# Reading a minibinder's interface with Asgard thioredoxin-1

The target was thioredoxin-1 from the Asgard group.

Target sequence: MDEELERIKKDKMMKLMKDDMPTVGNFPIAEVVELDDNSIDSFVTQSGIVVIDCWAVWCGPCRTMEPIMKQLAKEWSGNVTVGKLNVDQNPRTSMKYGIASIPNFLVFQDGKFLGNVVGAVGKKPFEKLFKKLLSGDKDKKEGYT

Starting minibinder: SALEAFRRLVRELAAELGPEVVRERDLDELAREMRGEPILELVAAYYERVTPRLTPEQKREVMRRFIEFLRRQAQ

The predicted pose of the binder on its target:
């Protein structure tokens, strides 16, 4: 009885420590990474969820999302990686993904482009999206939009 | 062809913004240099060639027009 309980506690402790440890050679990205047309393609091939904040200096609503995207990068580190890209300085990305209005957020999972989040939508829609993507793969036939 | 359709768009922009701002000869040069490249690569290269002569408002409008053109090429 006591031996079994201590074994369970030890197993739980080892799992928690293993899950919390950074990977060798790579640290989880917890800050928003600045990207350009030359760096974005390799950045979005990372495993997990990748979100690209597409912005420009003249975009007032883009600025309201900046602190929110910083929070998401920190809070979801290890599961979600966040980059940002200036559309005025990076026309290839704008053309490739048809970014005609901003704020615009490109969403990838495991290197696959899933679509855009358009507008200054706030934090909660992203949290809902991330939870769905991390747990909802088996429901693809149900047609959740 | 996609190149001839893009050339028509360049000519329209030249009429709207000025032939010294939006130069058809720049397209001719890029098209020769980029023979066989995807149309997206040519359009992006042309945008970069023209953008130093554009105001910020013109940059946004030209980008919008180029994105719409590329969407039509993709069907």
């Amino acid at each position: 009885m006591d031996e079994e309980l201590e074994r369970i506690k030890k197993d739980k402790m080892m799992k928690l420590m293993k899950d919390d440890m950074p990977t060798v050679g790579n640290f989880p990205i917890a800050e928003v990474v600045e990207l350009d047309d030359n760096s974005i393609d390799s950045f979005v091939t990372q495993s997990g969820i990748v979100v690209i904040d597409c912005w420009a200096v003249w975009c007032g609503p883009c600025r309201t999302m900046e602190p929110i995207m910083k929070q998401l990068a920190k809070e979801w580190s290890g599961n979600v990686t966040v980059g940002k890209l200036n559309v005025d300085q990076n026309p290839r990305t704008s053309m490739k993904y048809g970014i005609a209005s901003i704020p615009n957020f490109l969403v990838f999972q495991d290197g696959k482009f899933l679509g855009n989040v358009v507008g200054a939508v706030g934090k909660k829609p992203f949290e809902k999206l991330f939870k769905k993507l991390l747990s909802g793969d088996k429901d693809k036939k149900e047609g959740y939009t | 062809s996609a190149l001839e359709a893009f050339r028509r768009l360049v000519r329209e922009l030249a009429a709207e913004l000025g032939p010294e701002v939006v130069r058809e000869r720049d397209l001719d040069e890029l098209a020769r240099e980029m023979r066989g490249e995807p149309i997206l690569e040519l359009v992006a290269a042309y945008y970069e060639r023209v953008t130093p002569r554009l105001t910020p408002e013109q940059k946004r409008e030209v980008m919008r027009r180029f994105i719409e053109f590329l969407r039509r090429q993709a069907q």

All structures and binding outcomes here were computed, not measured.

## Helix 4 and the start of helix 3

The first variant combined R60→F and I67→V on the binder's helix 4, and predicted affinity decreased. Originally, R60 lay against the target's W58, and I67 against its G98 and I99. The variant could not be placed reliably on the target, and neither edit could be blamed alone.

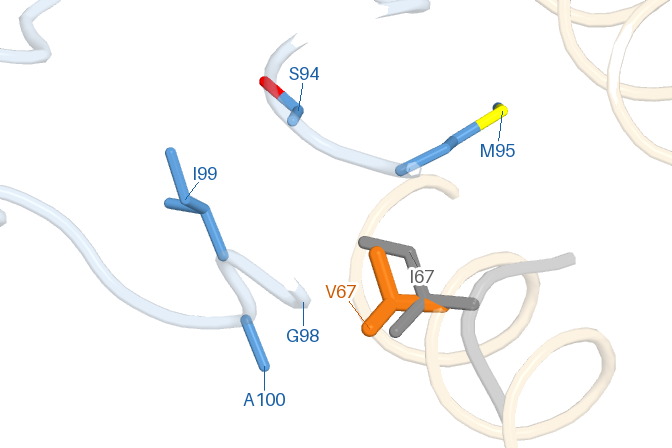
I67→V near target S94, M95 and G98 to A100, with the old side chain gray, the new one orange and target residues blue. Here and below, any dashes link polar atoms that lie close in one sampled model; the text follows the consensus of the predictions, so the two can differ.

With I39→L on helix 3, predicted binding was essentially unchanged. Neither side chain made lasting contact with the target, which may explain why the swap mattered so little. The starting sequence remained the best design so far.

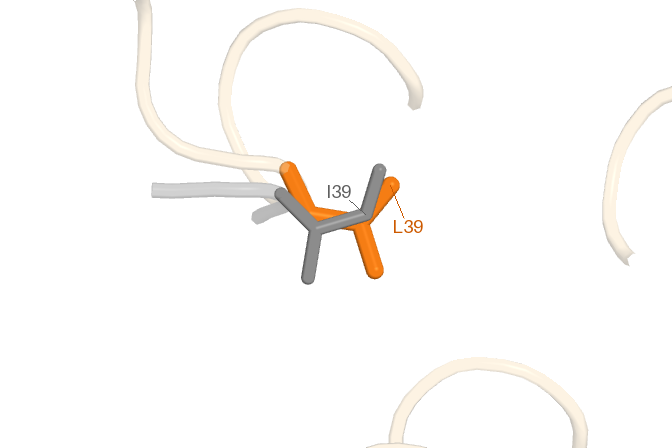
I39→L, with no target residue close enough to draw.

The helix 4 edit L70→K was predicted to be very damaging. Leucine had rested against the target's M95, and with lysine no dependable binding mode emerged. Methionine offers a greasy surface, probably a poor partner for a charged group that prefers water.

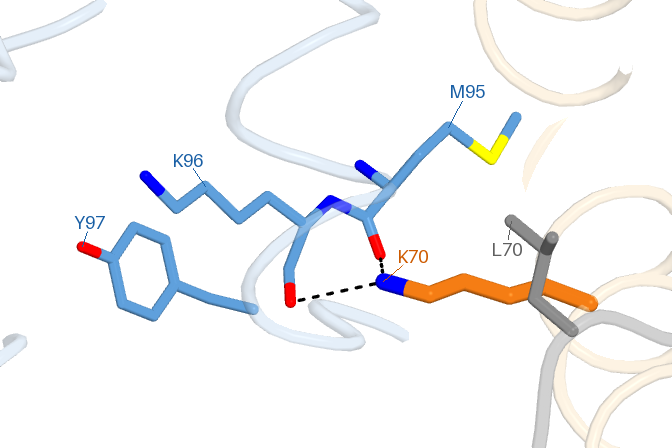
L70→K beside target M95, K96 and Y97.

Pairing F66→Y with L70→Y made predicted affinity much lower. Both original residues touched target M95, while the variant's placement was uncertain. Tyrosine adds a hydroxyl at position 66 and both bulk and a hydroxyl at 70, so polarity or crowding could have been responsible.

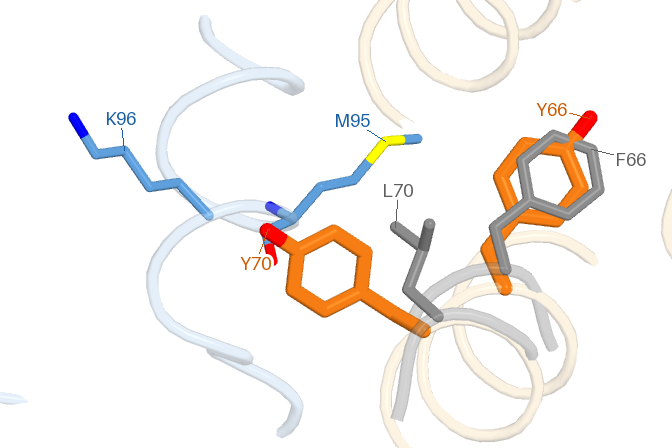
F66→Y and L70→Y overlaid on the earlier design's pose, with target M95 and K96.

For A44→G with R60→H, predicted binding was sharply reduced. A44 had only grazed the target's R92 and M95, while R60 met its W58. No convincing complex was found. Glycine may have loosened helix 3, or histidine may have suited W58 poorly, but their effects were not separated.

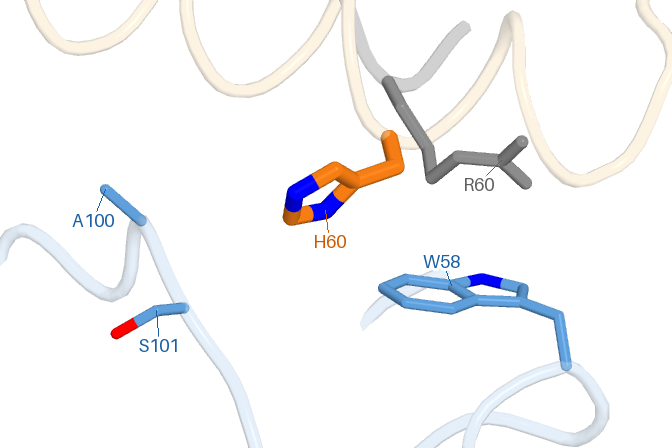
R60→H near target W58, A100 and S101.

L40→V, on helix 3, was expected to reduce affinity. Leucine had leaned on the target's K96, whose long side chain is hydrocarbon up to its charged tip. The shorter valine may have lacked the reach, though the modelled complex was too uncertain to show this.

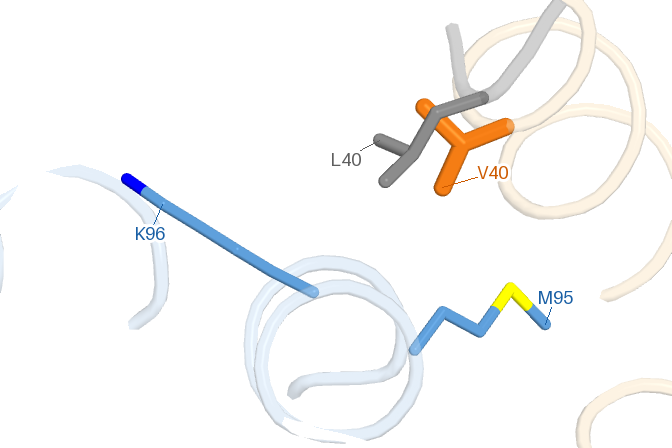
L40→V beside target M95 and K96.

## Around the target's R92 and G98

A variant carrying A2→E and E41→D was expected to enhance affinity greatly. Position 2, on helix 1, had no stable target contact before or after. On helix 3, aspartate kept glutamate's salt bridge to target R92 but no longer packed against it. The shorter acid might hold that charge pair with less flexibility, but the contacts do not explain the gain or assign it to either edit. Both were carried forward in the new best design so far.

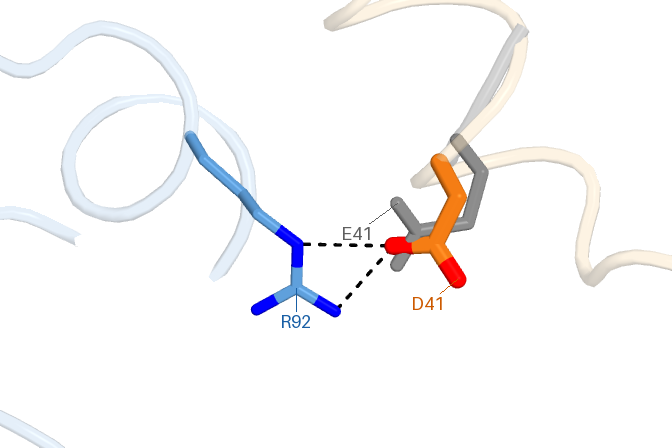
E41→D next to target R92.

On that background, V43→D with R71→K lowered predicted affinity steeply. V43 had touched target M95, and R71 had donated a hydrogen bond to the backbone of target G98. The variant found no well-defined position. Burying a carboxylate against methionine is a plausible cause, although that edit was not tested alone.

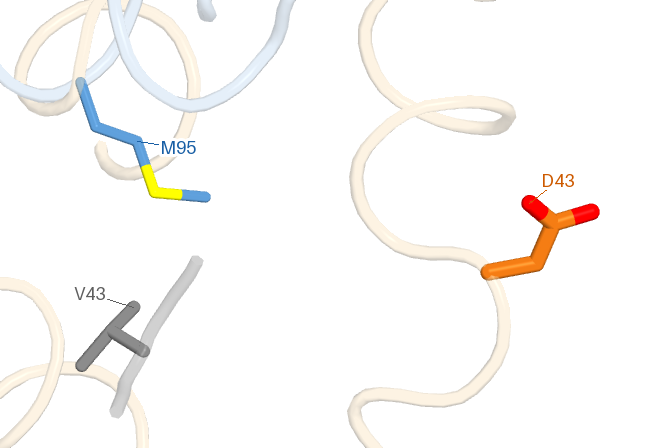
V43→D overlaid on the earlier design's pose, with target M95.

I67→V was then tried by itself, and predicted affinity was far lower. Isoleucine had reached both G98 and I99 in a target loop, whereas valine reached only G98. One extra carbon seemed to matter for filling this space.

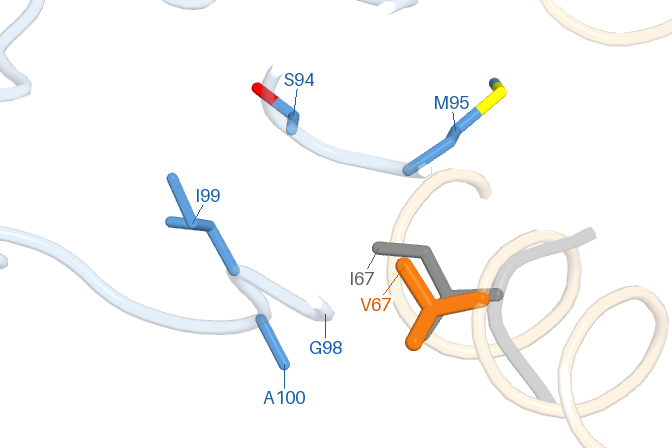
I67→V among target S94, M95, G98, I99 and A100.

## The surface around the target's P91 and M95

Together, L40→I and Y47→W on helix 3 were predicted to be highly damaging. Position 40 kept target M95 but lost K96, and position 47 kept target P91 but lost M95. Elsewhere, binder A44 gained target P91, binder P56 and K59 met target W58, and binder E48 no longer sat near the like-charged target D37. These apparent benefits may not have made up for the lost packing on the target helix.

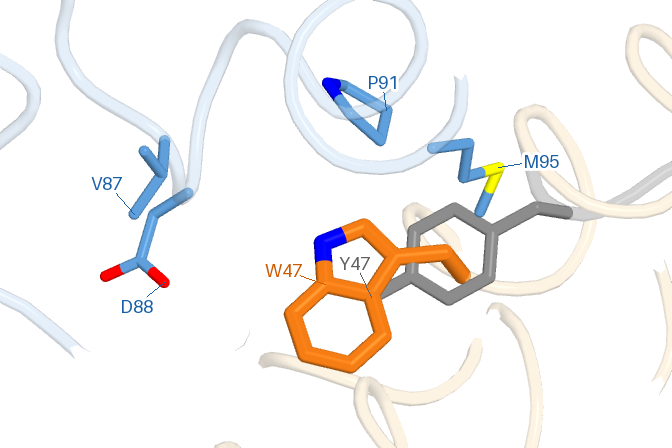
Y47→W near target V87, D88, P91 and M95.

With A44→V, predicted affinity increased. Alanine had contacted target R92, and valine covered both R92 and M95. Binder I67 also gained contact with M95, and binder E48 lost its unfavorable closeness to target D37. A modestly larger hydrophobic side chain probably filled spare room. V44 joined E2 and D41 in the best design so far.

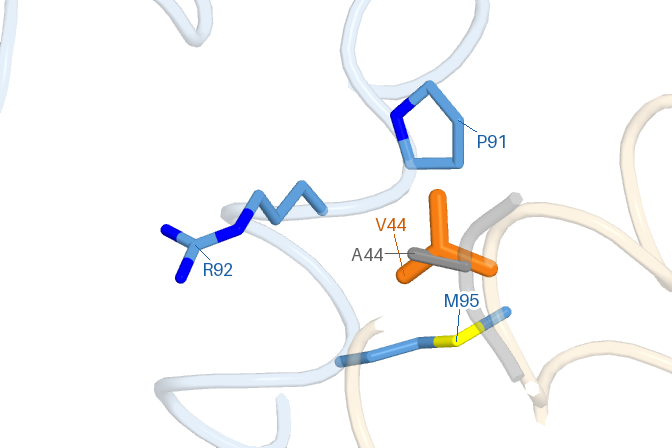
A44→V facing target P91, R92 and M95.

After F66→R, predicted binding was severely reduced. The phenyl ring had lain against target M95, and the arginine variant could not be positioned with confidence. As at position 70, this suggested that charge was unwelcome beside the methionine.

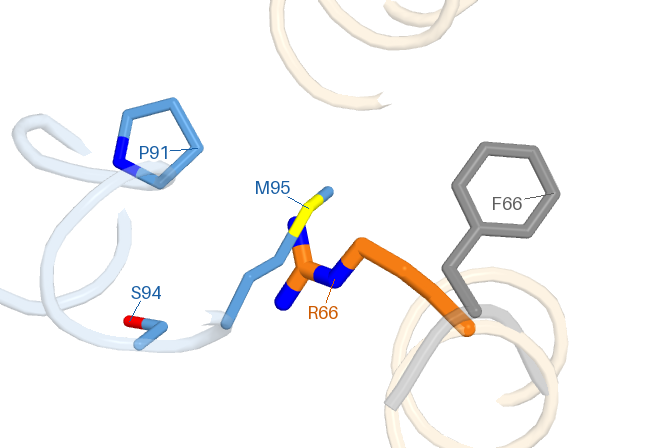
F66→R overlaid on the earlier design's pose, with target P91, S94 and M95.

Combining V44→M and Y47→F gave a much lower predicted affinity. M44 added target P91 to valine's contacts, F47 retained target P91 and M95, and binder R71 settled against target G98. However, binder V43, E48 and M63 lost their contacts with target M95, P91 and S94, respectively. The longer methionine or the missing hydroxyl may have shifted the neighbors out of place.

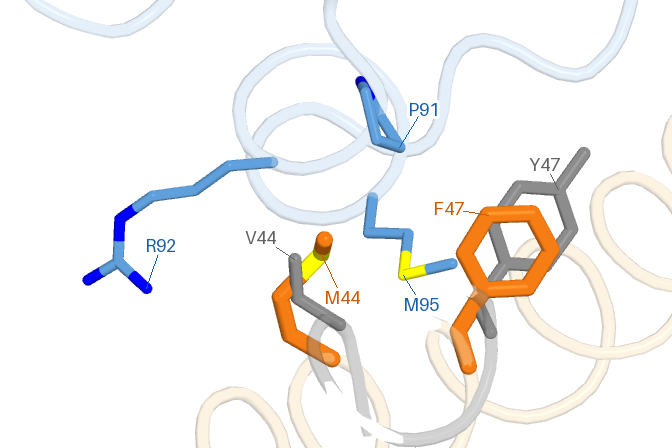
V44→M and Y47→F beside target P91, R92 and M95.

Y47→R alone was expected to reduce affinity substantially. Arginine still touched the target's P91 and M95, though binder E48 lost contact with P91. That small difference hardly explains the drop, but a flexible, charged chain may cover these nonpolar residues less well than a ring.

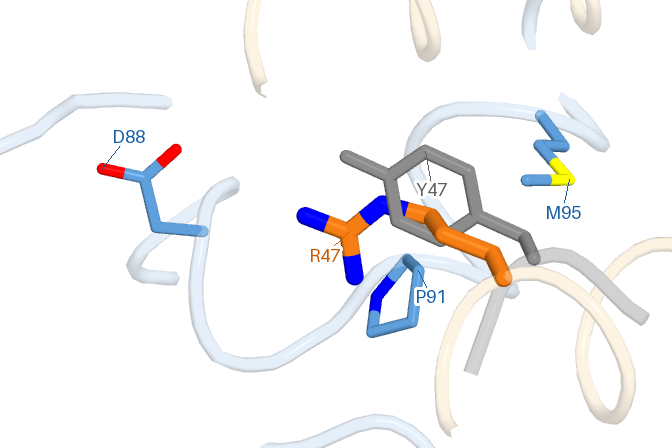
Y47→R near target D88, P91 and M95.

## Helix 4 and the target's loops

When M63→K accompanied I67→V, predicted affinity decreased sharply. M63 had spanned target P91, S94 and M95. Lysine kept only S94, adding a salt bridge to target D88 and a hydrogen bond to the backbone of target V87. Position 67 retained target M95 and G98 but lost S94, I99 and A100, while binder R71 gained packing against G98. Because I67→V had been damaging alone, lysine's own effect was unclear, but its new polar bonds did not rescue the pair.

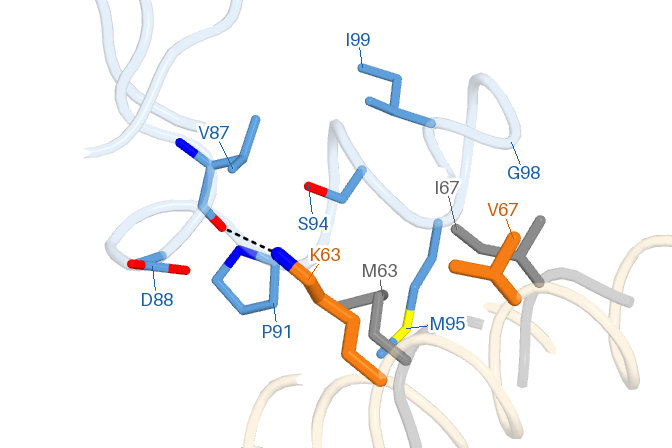
M63→K and I67→V with target V87, D88, P91, S94, M95, G98 and I99.

R71→K was predicted to be tolerated, with about the same affinity. Both side chains only skimmed target G98, and the edit was not kept. The result pointed toward V43→D as the problem in the earlier pairing, although R71 had made a hydrogen bond in that older background.

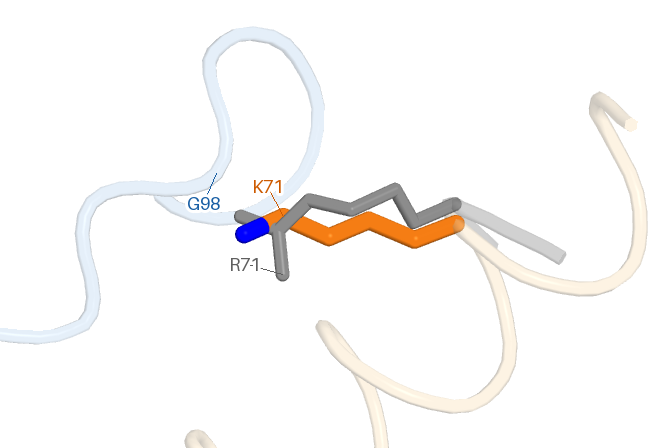
R71→K beside target G98.

R60→L left predicted binding about the same. Leucine preserved the contact with target W58, so arginine's charge seemed dispensable. Binder P56 and R64 gained contacts with target W58 and A100, respectively, and binder K59 formed a salt bridge with target D88. Perhaps offsetting these, binder L40 lost target K96 and binder I67 lost target M95. The best design so far kept R60.

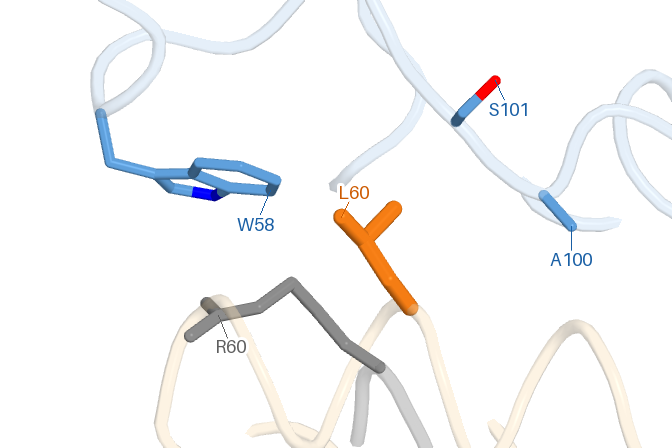
R60→L near target W58, A100 and S101.

## Across helices 3 and 4

The pair L40→N and L70→R was predicted to be strongly damaging. Both leucines had touched target M95, with L40 also reaching target K96, and no reliable arrangement was found without them. The polar replacements probably disrupted the hydrophobic enclosure around the methionine.

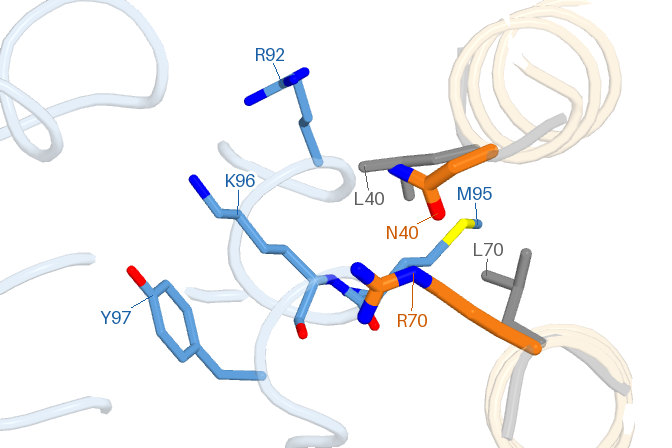
L40→N and L70→R overlaid on the earlier design's pose, with target R92, M95, K96 and Y97.

With Y47→V and R71→P, predicted affinity was far lower. Y47 had covered the target's P91 and M95, whereas R71 only brushed its G98. The variant's binding mode was unresolved. Valine may have left a gap where the ring had been, and proline may have distorted helix 4.

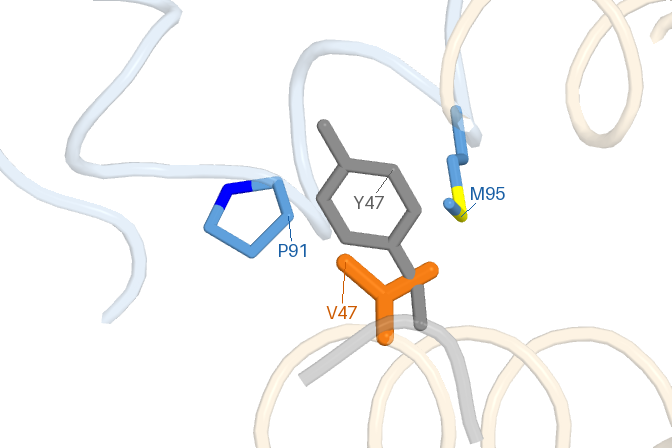
Y47→V beside target P91 and M95.

## The whole interface

The best design overall carried A2→E, E41→D and A44→V. Its predicted affinity was much higher than that of the starting design, and its interface was modelled with confidence.

Final sequence: SELEAFRRLVRELAAELGPEVVRERDLDELAREMRGEPILDLVVAYYERVTPRLTPEQKREVMRRFIEFLRRQAQ

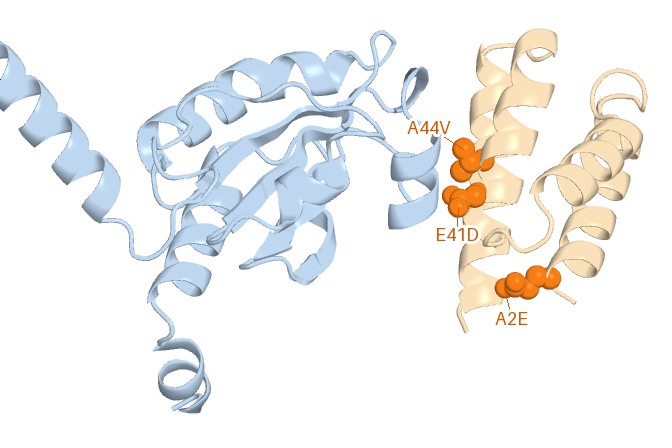
The final complex, with the target pale blue, the binder pale orange and side chains that differ from the start as orange spheres.

The predictions favor a binder that surrounds the target's M95 with hydrophobic side chains: L40, V43, V44 and Y47 from helix 3, and M63, F66, I67 and L70 from helix 4. Shape appears to matter as much as greasiness. They prefer leucine to valine at 40, valine to alanine at 44, and isoleucine to valine at 67, where it reaches into the target's G98 to A100 loop. Tyrosine at 47 and methionine at 63 also cover target P91.

At the edges, the favored design pairs an acid at 41 with target R92, though aspartate's benefit was seen only alongside A2→E. Position 60 accepts arginine or leucine against target W58, and position 71 accepts arginine or lysine. The predictions argue against putting charge around M95 or shortening the side chains at 40 and 67. Less certainly, because those edits came in pairs, they also disfavor extra bulk in the packed center and glycine or proline in the contacting helices.